# An antibody against a RelE/ParE family toxin

The target is a RelE/ParE family toxin from a type II toxin-antitoxin system in Hyphobacterium.

Target sequence: MPKVEYSERARANIKDIGRYTILNWGAQQADKYVGELLQRIEQAMEWPEGAPEIMIGDDIVRKLIIAHHVVYYSIEADRVLIRAILHFSQLPDRLRE

Starting antibody Fv: VH: QVQLVQSGAEVKKPGSSVKVSCKASGGTFSNYVISWVRQAPGQGLEWMGWIGPNTKRTNYAQKFQGRVIITADESSNTAYMELNSLKSEDTAVYYCAKQPVGYYDDDDEDDEENRIIWGQGTMVTVSS VL: DIVLTQTPLSLPVSLGDQASISCRSSQSVKRWGIDNELHWYLQKPGQSPKLLIYKTSNRASGVPDRFSGSGSGTDFTLKISRVEAEDLGVYFCSQDDGLFPFTFGAGTKLELK

A model of the two together, with the target as the first chain:
């Protein structure tokens, strides 16, 4: 059973999402939104090959859209690594498709 | 390059109120919070609360809930901290500090975006 | 509530000494499954705190490379490889919990013997 792990970048993304949500909608909403986001990521990782592969540079990653965020991850030998969690406004125009 | 400039020292009597200002120069308040932190003479730092200047959302430390009011005026890039019902133990240097908030990446270097910038401090003395 | 415990509270040194300051968090609080960020500040008399190290090990702009930070979980260390006169003052660690409040250590006074 693959273990879901979050990269340093993905952890920073989660913190930024939470802080932004606190500023705009309060702490209760942030805990709810981030909690649901993480739950949906981990549920999707029960079937990690369900999302299509994409190429970013020389890397093969997978892309999953949850709520207002794009989740980039890769499947590794003994884990699924969440590499980044980006809001649509954070994407270069080319990657927002 | 953003600087925070605070209002001058104040001497107050017990039971009165003080309002300290904190003006950002060299930039705007966009996408960060202004925190207020105080330091009594010879003591450590004590967080009081923050305000999101654009959203006006505030969060106060439990100790100060009901006595502190933090406000902001976006048009002047100025935040304010008002402390009511002053007591002698409120004698302290009051600092404002800017901490960036946001996950928008605009291609700038992000090392400076996580930097907290402090005002010069405002001495408030409460004496009878 | 997170408590940051700094040791030592006073650190007498000679110029040129290596100095080491410890900061221990009372708990490894993980909001949203991530660790809180740990920062180091220097405060000289009559001045506001100045950021030295952010996110455990990153030097702030203009901070000499004789300053280094390390640590993880609940245990963090600030080291100064060769103390200079300008390094004297009170060092604070601080940690947020994801909501922008700052928990501060009581401070470590770096002073001449």
């Amino acid at each position: 059973m693959p273990k879901v792990e979050y990269s340093e970048r993905a952890r920073a993304n989660i913190k930024d999402i939470g802080r932004y949500t606190i500023l705009n909608w309060g702490a209760q909403q942030a805990d709810k939104y981030v909690g649901e986001l993480l739950q949906r990521i981990e549920q999707a990782m029960e079937w990690p090959e369900g999302a299509p592969e994409i190429m970013i540079g020389d890397d093969i990653v997978r892309k999953l859209i949850i709520a207002h965020h794009v989740v980039y991850y890769s499947i590794e030998a003994d884990r699924v690594l969440i590499r980044a969690i980006l809001h649509f406004s954070q994407l270069p125009d080319r990657l927002r498709e | 390059q953003v600087q925070l400039v605070q209002s001058g020292a104040e001497v107050k009597k017990p039971g009165s109120s003080v309002k300290v200002s904190c003006k950002a120069s060299g930039g705007t308040f966009s996408n960060y919070v202004i925190s207020w932190v105080r330091q009594a003479p010879g003591q450590g730092l004590e967080w009081m609360g923050w305000i999101g200047p654009n959203t006006k959302r505030t969060n106060y430390a439990q100790k100060f809930q009901g006595r502190v009011i933090i406000t902001a005026d976006e048009s002047s890039n100025t935040a304010y901290m008002e402390l009511n019902s002053l007591k002698s133990e409120d004698t302290a240097v009051y600092y404002c500090a800017k901490q960036p908030v946001g996950y928008y990446d605009d291609d700038d270097e992000d090392d400076e975006e996580n930097r907290i910038i402090w005002g010069q401090g405002t001495m408030v003395t409460v004496s009878s | 509530d997170i408590v940051l415990t700094q040791t030592p509270l006073s650190l007498p040194v000679s110029l040129g000494d290596q100095a080491s300051i410890s900061c221990r968090s009372s708990q490894s609080v993980k909001r949203w499954g991530i660790d809180n960020e740990l920062h180091w500040y220097l405060q000289k008399p009559g001045q506001s705190p100045k950021l030295l190290i952010y996110k455990t090990s990153n030097r702030a702009s203009g901070v000499p490379d004789r300053f280094s930070g390390s640590g993880s979980g609940t245990d963090f260390t600030l080291k100064i490889s060769r103390v200079e006169a300008e390094d004297l003052g009170v060092y604070f660690c601080s940690q947020d919990d994801g909501l922008f409040p700052f928990t501060f250590g009581a401070g470590t006074k770096l002073e001449l013997k």

H: and L: mark the antibody's heavy and light chains, each numbered sequentially; unprefixed residues belong to the target. The site is largely helical, centred on R11 through V34. CDR-H2 meets I22 to G26, CDR-H3 and CDR-L3 converge on R19, and CDR-L1 lies against K15 and D31.

All structures and binding effects here are computed rather than measured. Each variant is compared with the baseline, the best design so far, which stays in place unless a variant improves on it.

## CDR-L1 and the heavy-chain loops

Problem: What does H:V101I/H:Y104Q/L:W32Q do to the starting design?

Solution: Predicted affinity is far lower. Originally, L:W32 in CDR-L1 packs against K15, G18, I22 and V34 and hydrogen-bonds to D31. In CDR-H3, H:V101 touches R19 and L23, while H:Y104 has no stable partner. The variant has no reliable pose, but glutamine plausibly cannot replace tryptophan's broad surface.

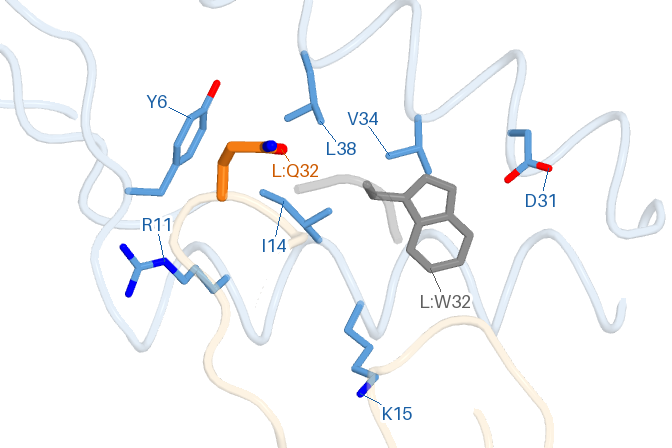
L:W32Q near K15, D31 and V34, overlaid on the earlier pose, with old side chain gray, new orange and target residues blue. Only one of the repeated predictions is pictured each time, with dashes for its possible hydrogen bonds; the discussion ignores those that don't recur across predictions.

Problem: How does H:T55Q/L:W32L fare?

Solution: Computed binding goes down sharply, and placement is again uncertain. Leucine is hydrophobic, but smaller than tryptophan and unable to hydrogen-bond to D31. The CDR-H2 swap may also disturb H:T55's hydrogen bond to the L23 backbone.

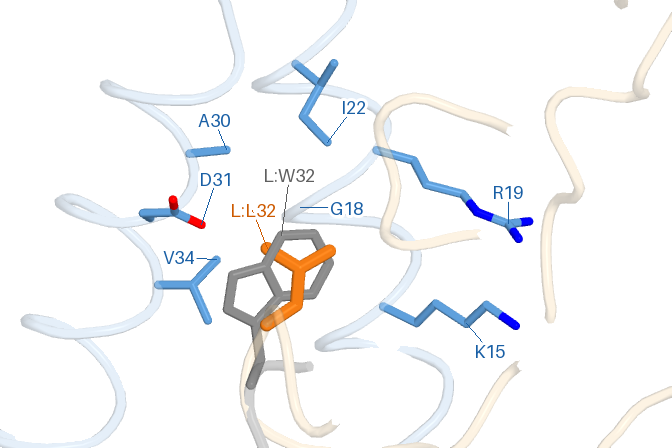
L:W32L near I22, D31 and V34.

Problem: What follows from H:G102F/H:Y104G, both in CDR-H3?

Solution: Predicted affinity is essentially unchanged. Phenylalanine rests against D16, which glycine only grazed, and the new H:G104 brushes it too. The added contact brings no evident net benefit.

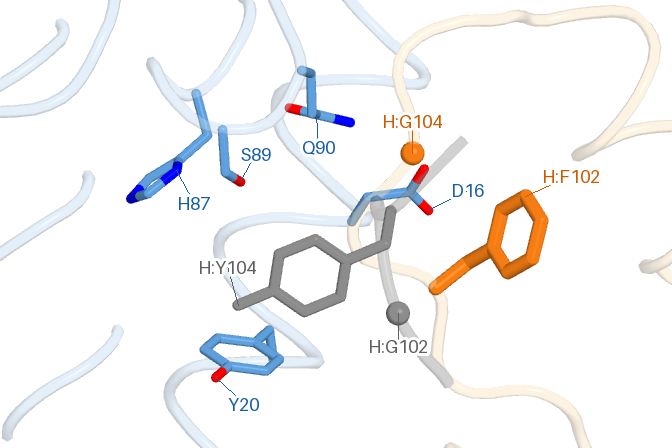
H:G102F/H:Y104G near D16 and Y20.

Problem: What about H:V33L/H:D105Y/L:W32F?

Solution: This variant is predicted to weaken binding greatly and has no dependable pose. H:V33 in CDR-H1 only skimmed L23, as H:D105 in CDR-H3 did Q90. Phenylalanine keeps a ring at L:32 but lacks tryptophan's hydrogen-bond donor. The shared loss of L:W32 suggests it is an anchor, though it is never swapped alone.

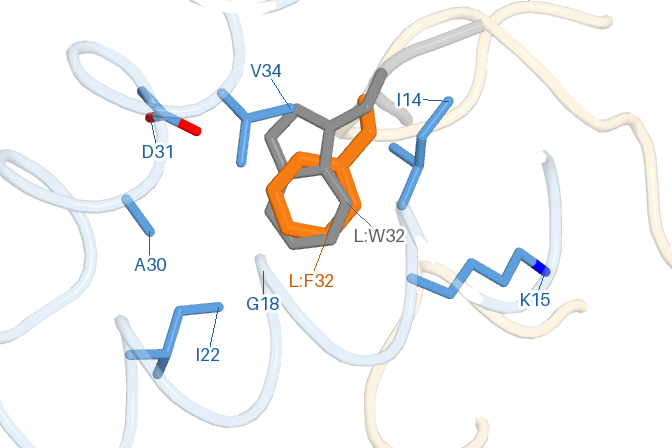
L:W32F near K15, I22 and D31.

## Along CDR-H3

Problem: What happens when H:D106Y/H:E109Y replaces two acidic side chains?

Solution: Computed binding holds level. Neither original residue had a lasting contact. H:Y106 now reaches I56, Y72, A84 and L95 and hydrogen-bonds to R9 through backbone, while H:Y109 leans on R9. Why this brings no gain is unclear.

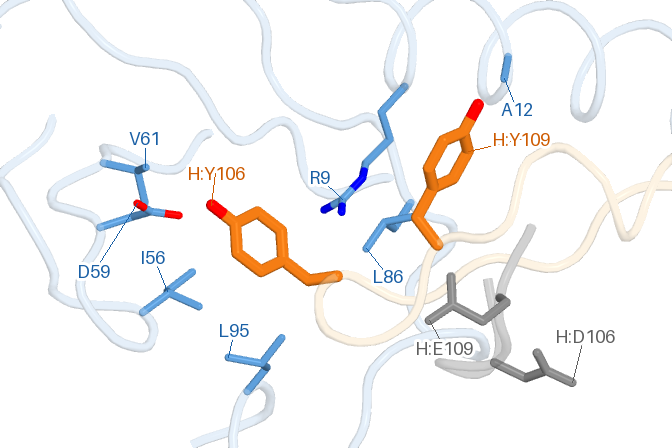
H:D106Y/H:E109Y near R9, I56 and L95, with the old binder overlaid on the new pose.

Problem: How does H:Y104H/L:R31G compare?

Solution: Predicted affinity is lower. Histidine gains a hydrogen bond to D16, but glycine removes L:R31's salt bridge with D31, and L:I34 leaves K15. These CDR-L1 losses may outweigh both that bond and a new L:D35 salt bridge with R11.

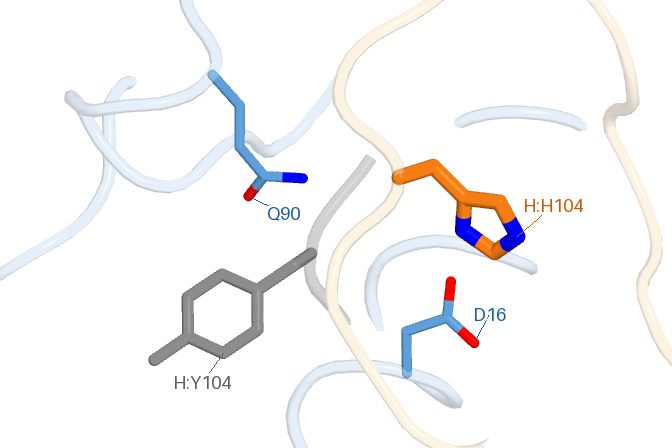
H:Y104H near D16 and Q90, overlaid on the new pose.

Problem: What is the effect of H:E109Y/H:N114Y?

Solution: Computed binding hardly moves. H:Y109 gains contact with A12, while H:114 stays unengaged. Elsewhere, L:K55 pairs with E8 but H:E113 approaches the like-charged D16, effects that may cancel.

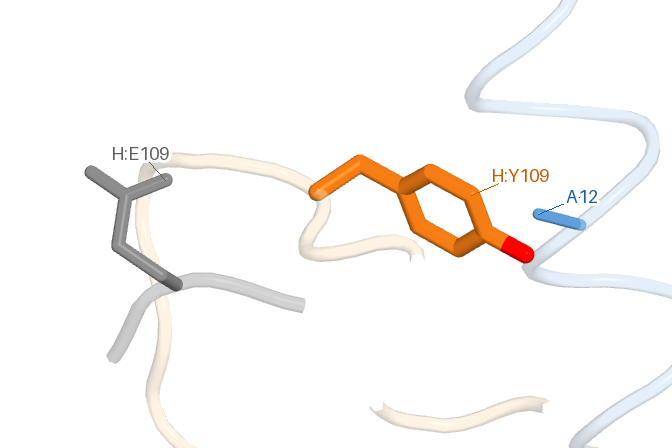
H:E109Y near A12, overlaid on the new pose.

Problem: What does combining H:G102F/H:D106Y do?

Solution: It is predicted to strengthen binding and becomes the baseline. H:F102 now lies against Y20 as well as D16, and H:Y106 has no consistent contact. H:V101 also reaches Y20, H:Y104 meets A12, and H:P100 makes a backbone hydrogen bond with R19. Aromatic packing may seat the loop better, but each swap earlier appeared in a neutral variant, so neither earns sole credit.

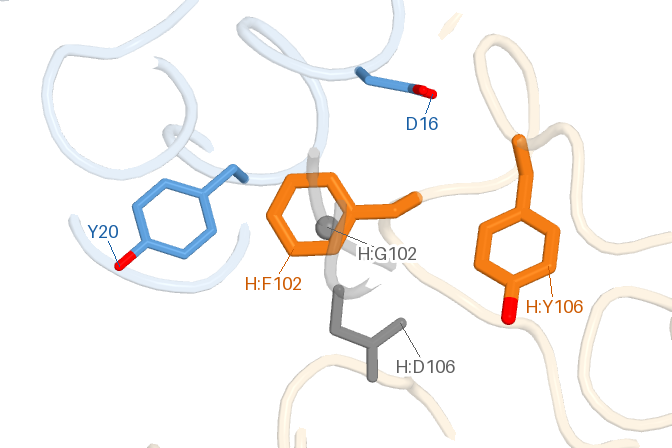
H:G102F/H:D106Y with target D16 and Y20.

Problem: How does the new baseline respond to H:E109Y/L:F102W?

Solution: Predicted affinity stays about the same. Neither H:109 nor the CDR-L3 position L:102 engages the target, before or after. H:P100 loses its bond to R19 and H:V101 leaves L23, without apparent cost.

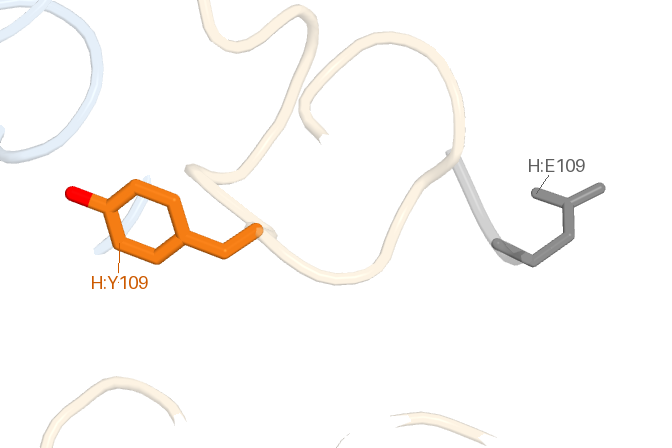
H:E109Y overlaid on the new pose, with no target residue close enough to draw.

Problem: What comes of H:Y104G/H:E109Y/L:N36P?

Solution: Computed binding goes up, and all three swaps are carried forward. Glycine gives up H:Y104's packing on A12, K15, D16 and R19 but keeps the backbone hydrogen bond to D16. H:D107 now touches A12 and forms a salt bridge with K15, perhaps using the vacated room. H:Y109 only skims K15 and R19. Proline makes no stable contact, though it could stiffen CDR-L1.

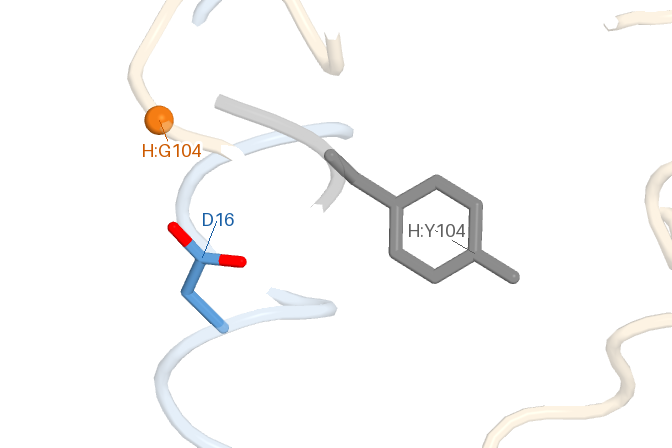
H:Y104G near D16, overlaid on the new pose.

## CDR-H3 and CDR-L3 around R19

Problem: What does H:V101P/L:L99G change?

Solution: Binding is predicted to weaken. Proline loses valine's packing on R19 and Y20, and glycine in CDR-L3 gives up most of leucine's contact with I22. H:D105 also loses its salt bridge to R9 and hydrogen bond to N13, suggesting a wider shift in CDR-H3.

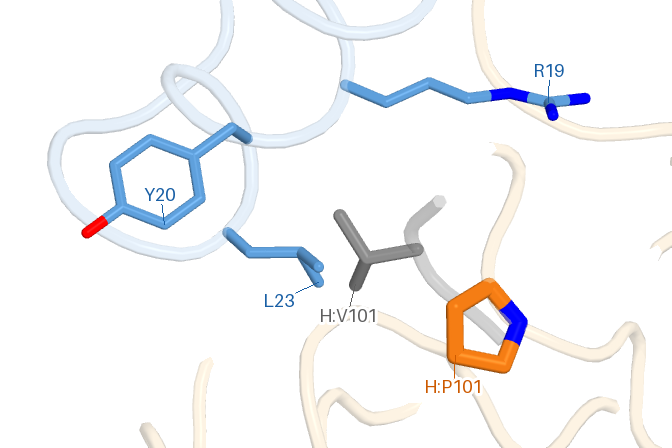
H:V101P near R19, Y20 and L23.

Problem: How does H:E112D/L:G98N perform?

Solution: Predicted affinity is lower. H:112 remains out of contact. L:G98 only brushed R19 and I22, whereas asparagine presses against K15. H:V101 leaves Y20 and H:Y103 leaves R19, so the added side chain may disturb the neighbouring loop.

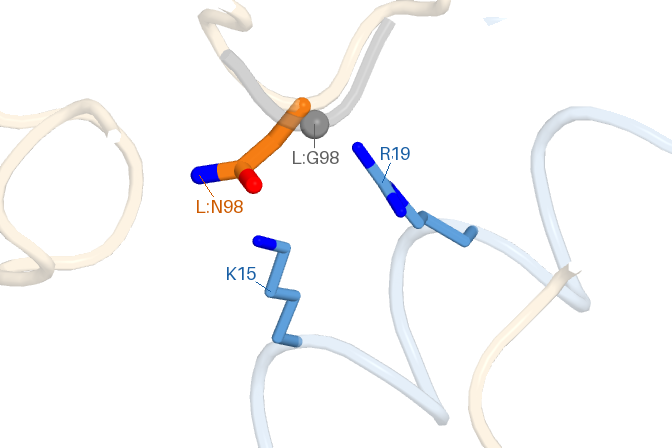
L:G98N near K15 and R19.

Problem: What results from L:D96E/L:L99G?

Solution: Computed binding goes up, making this the baseline. L:D96 has already lost its starting salt bridges, and glutamate forms none. Glycine again barely reaches I22, but H:V101 regains L23. A smaller L:99 may let the loops settle, which would point to proline as the problem in H:V101P/L:L99G.

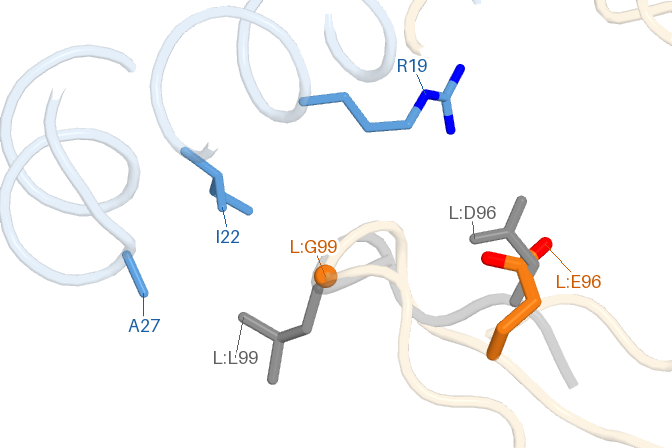
L:D96E/L:L99G near R19, I22 and A27.

Problem: What does H:V101P/L:G98N do here?

Solution: Predicted affinity is much lower. H:V101 packed on R19, Y20 and L23 and made a backbone hydrogen bond with R19. Proline, whose ring constrains the backbone, keeps none of this. Asparagine only grazes K15, R19 and I22, apparently too little to compensate.

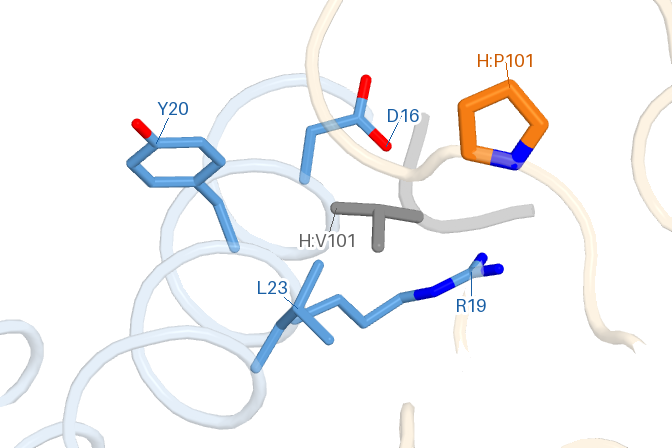
H:V101P near D16, R19, Y20 and L23.

Problem: What happens with H:Y103E/L:G98N?

Solution: Computed binding goes down. Glutamate trades tyrosine's packing on R19 for a salt bridge with K15, keeping the backbone bond to D16. L:N98 gains K15 and a backbone bond with R19, but H:V101 loses its own R19 bond and its Y20 contact. The new polar contacts seem not to repay those losses.

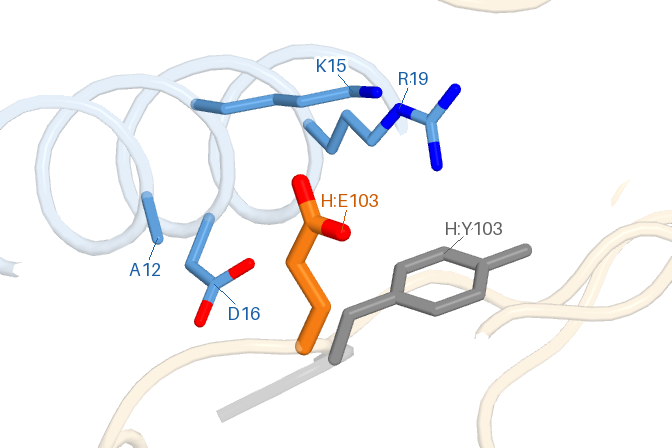
H:Y103E near K15, D16 and R19.

Problem: How does H:Q99R/H:D107S turn out?

Solution: It is predicted to weaken binding severely. Arginine replaces an unengaged glutamine at the base of CDR-H3 and puts positive charge beside R19. Serine loses H:D107's salt bridge with K15 and contact with A12. Both swaps plausibly worsen the charge match to this basic helix face.

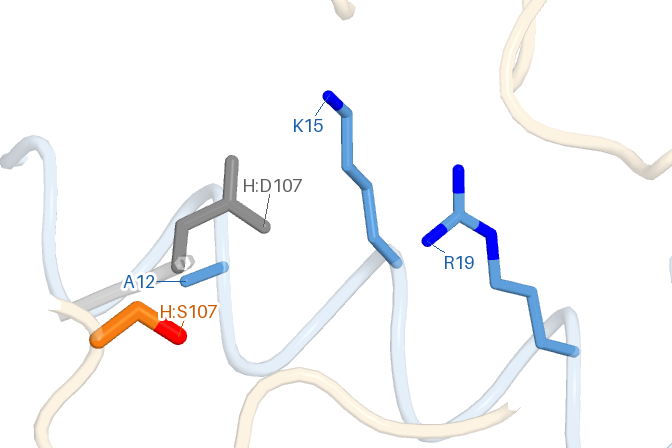
H:D107S near A12, K15 and R19.

Problem: What about H:V101P/H:Y103E/L:G98N together?

Solution: Predicted affinity is lower, though the drop is smaller than without H:Y103E. Proline retains a backbone bond with R19 but loses valine's packing, and L:N98 again meets K15 and R19. H:E103 pairs with K15 while H:D107 lets go, so that salt bridge is apparently exchanged rather than added.

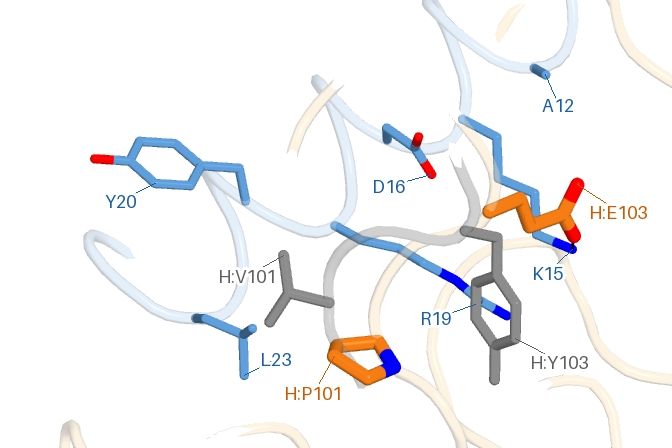
H:V101P/H:Y103E near K15, R19, Y20 and L23.

## What the target wants

The best design carries H:G102F/H:Y104G/H:D106Y/H:E109Y/L:N36P/L:D96E/L:L99G. Its modelled interface is confident, and its predicted affinity is far higher than the start's.

Best design: VH: QVQLVQSGAEVKKPGSSVKVSCKASGGTFSNYVISWVRQAPGQGLEWMGWIGPNTKRTNYAQKFQGRVIITADESSNTAYMELNSLKSEDTAVYYCAKQPVFYGDYDDYDDEENRIIWGQGTMVTVSS VL: DIVLTQTPLSLPVSLGDQASISCRSSQSVKRWGIDPELHWYLQKPGQSPKLLIYKTSNRASGVPDRFSGSGSGTDFTLKISRVEAEDLGVYFCSQEDGGFPFTFGAGTKLELK

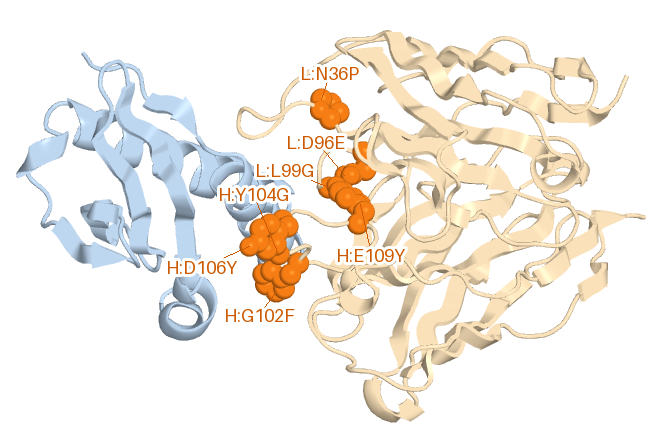
The whole complex, target pale blue and binder pale orange, with side chains that differ from the start as orange spheres.

The predictions favor keeping tryptophan at L:32, where it covers the surface around G18, I22 and V34 and hydrogen-bonds to D31, with positive L:R31 pairing alongside. H:W50 and L:F100 supply aromatic packing on I22, and H:T55 hydrogen-bonds to the L23 backbone.

In CDR-H3, they favor valine at H:101 against R19, Y20 and L23, followed by aromatic H:F102 and H:Y103, with backbone hydrogen bonds to D16 and R19. Acidic side chains suit the target's basic residues: H:D105 for R9 and R94, and H:D107 and L:E37 for K15. Glycine is accommodated at H:104 and L:99.

They argue against replacing L:W32, proline at H:101, asparagine at L:98, positive charge beside R19, and removing the salt bridges to D31 or K15. Because every variant combines swaps, these preferences for individual positions remain inferences.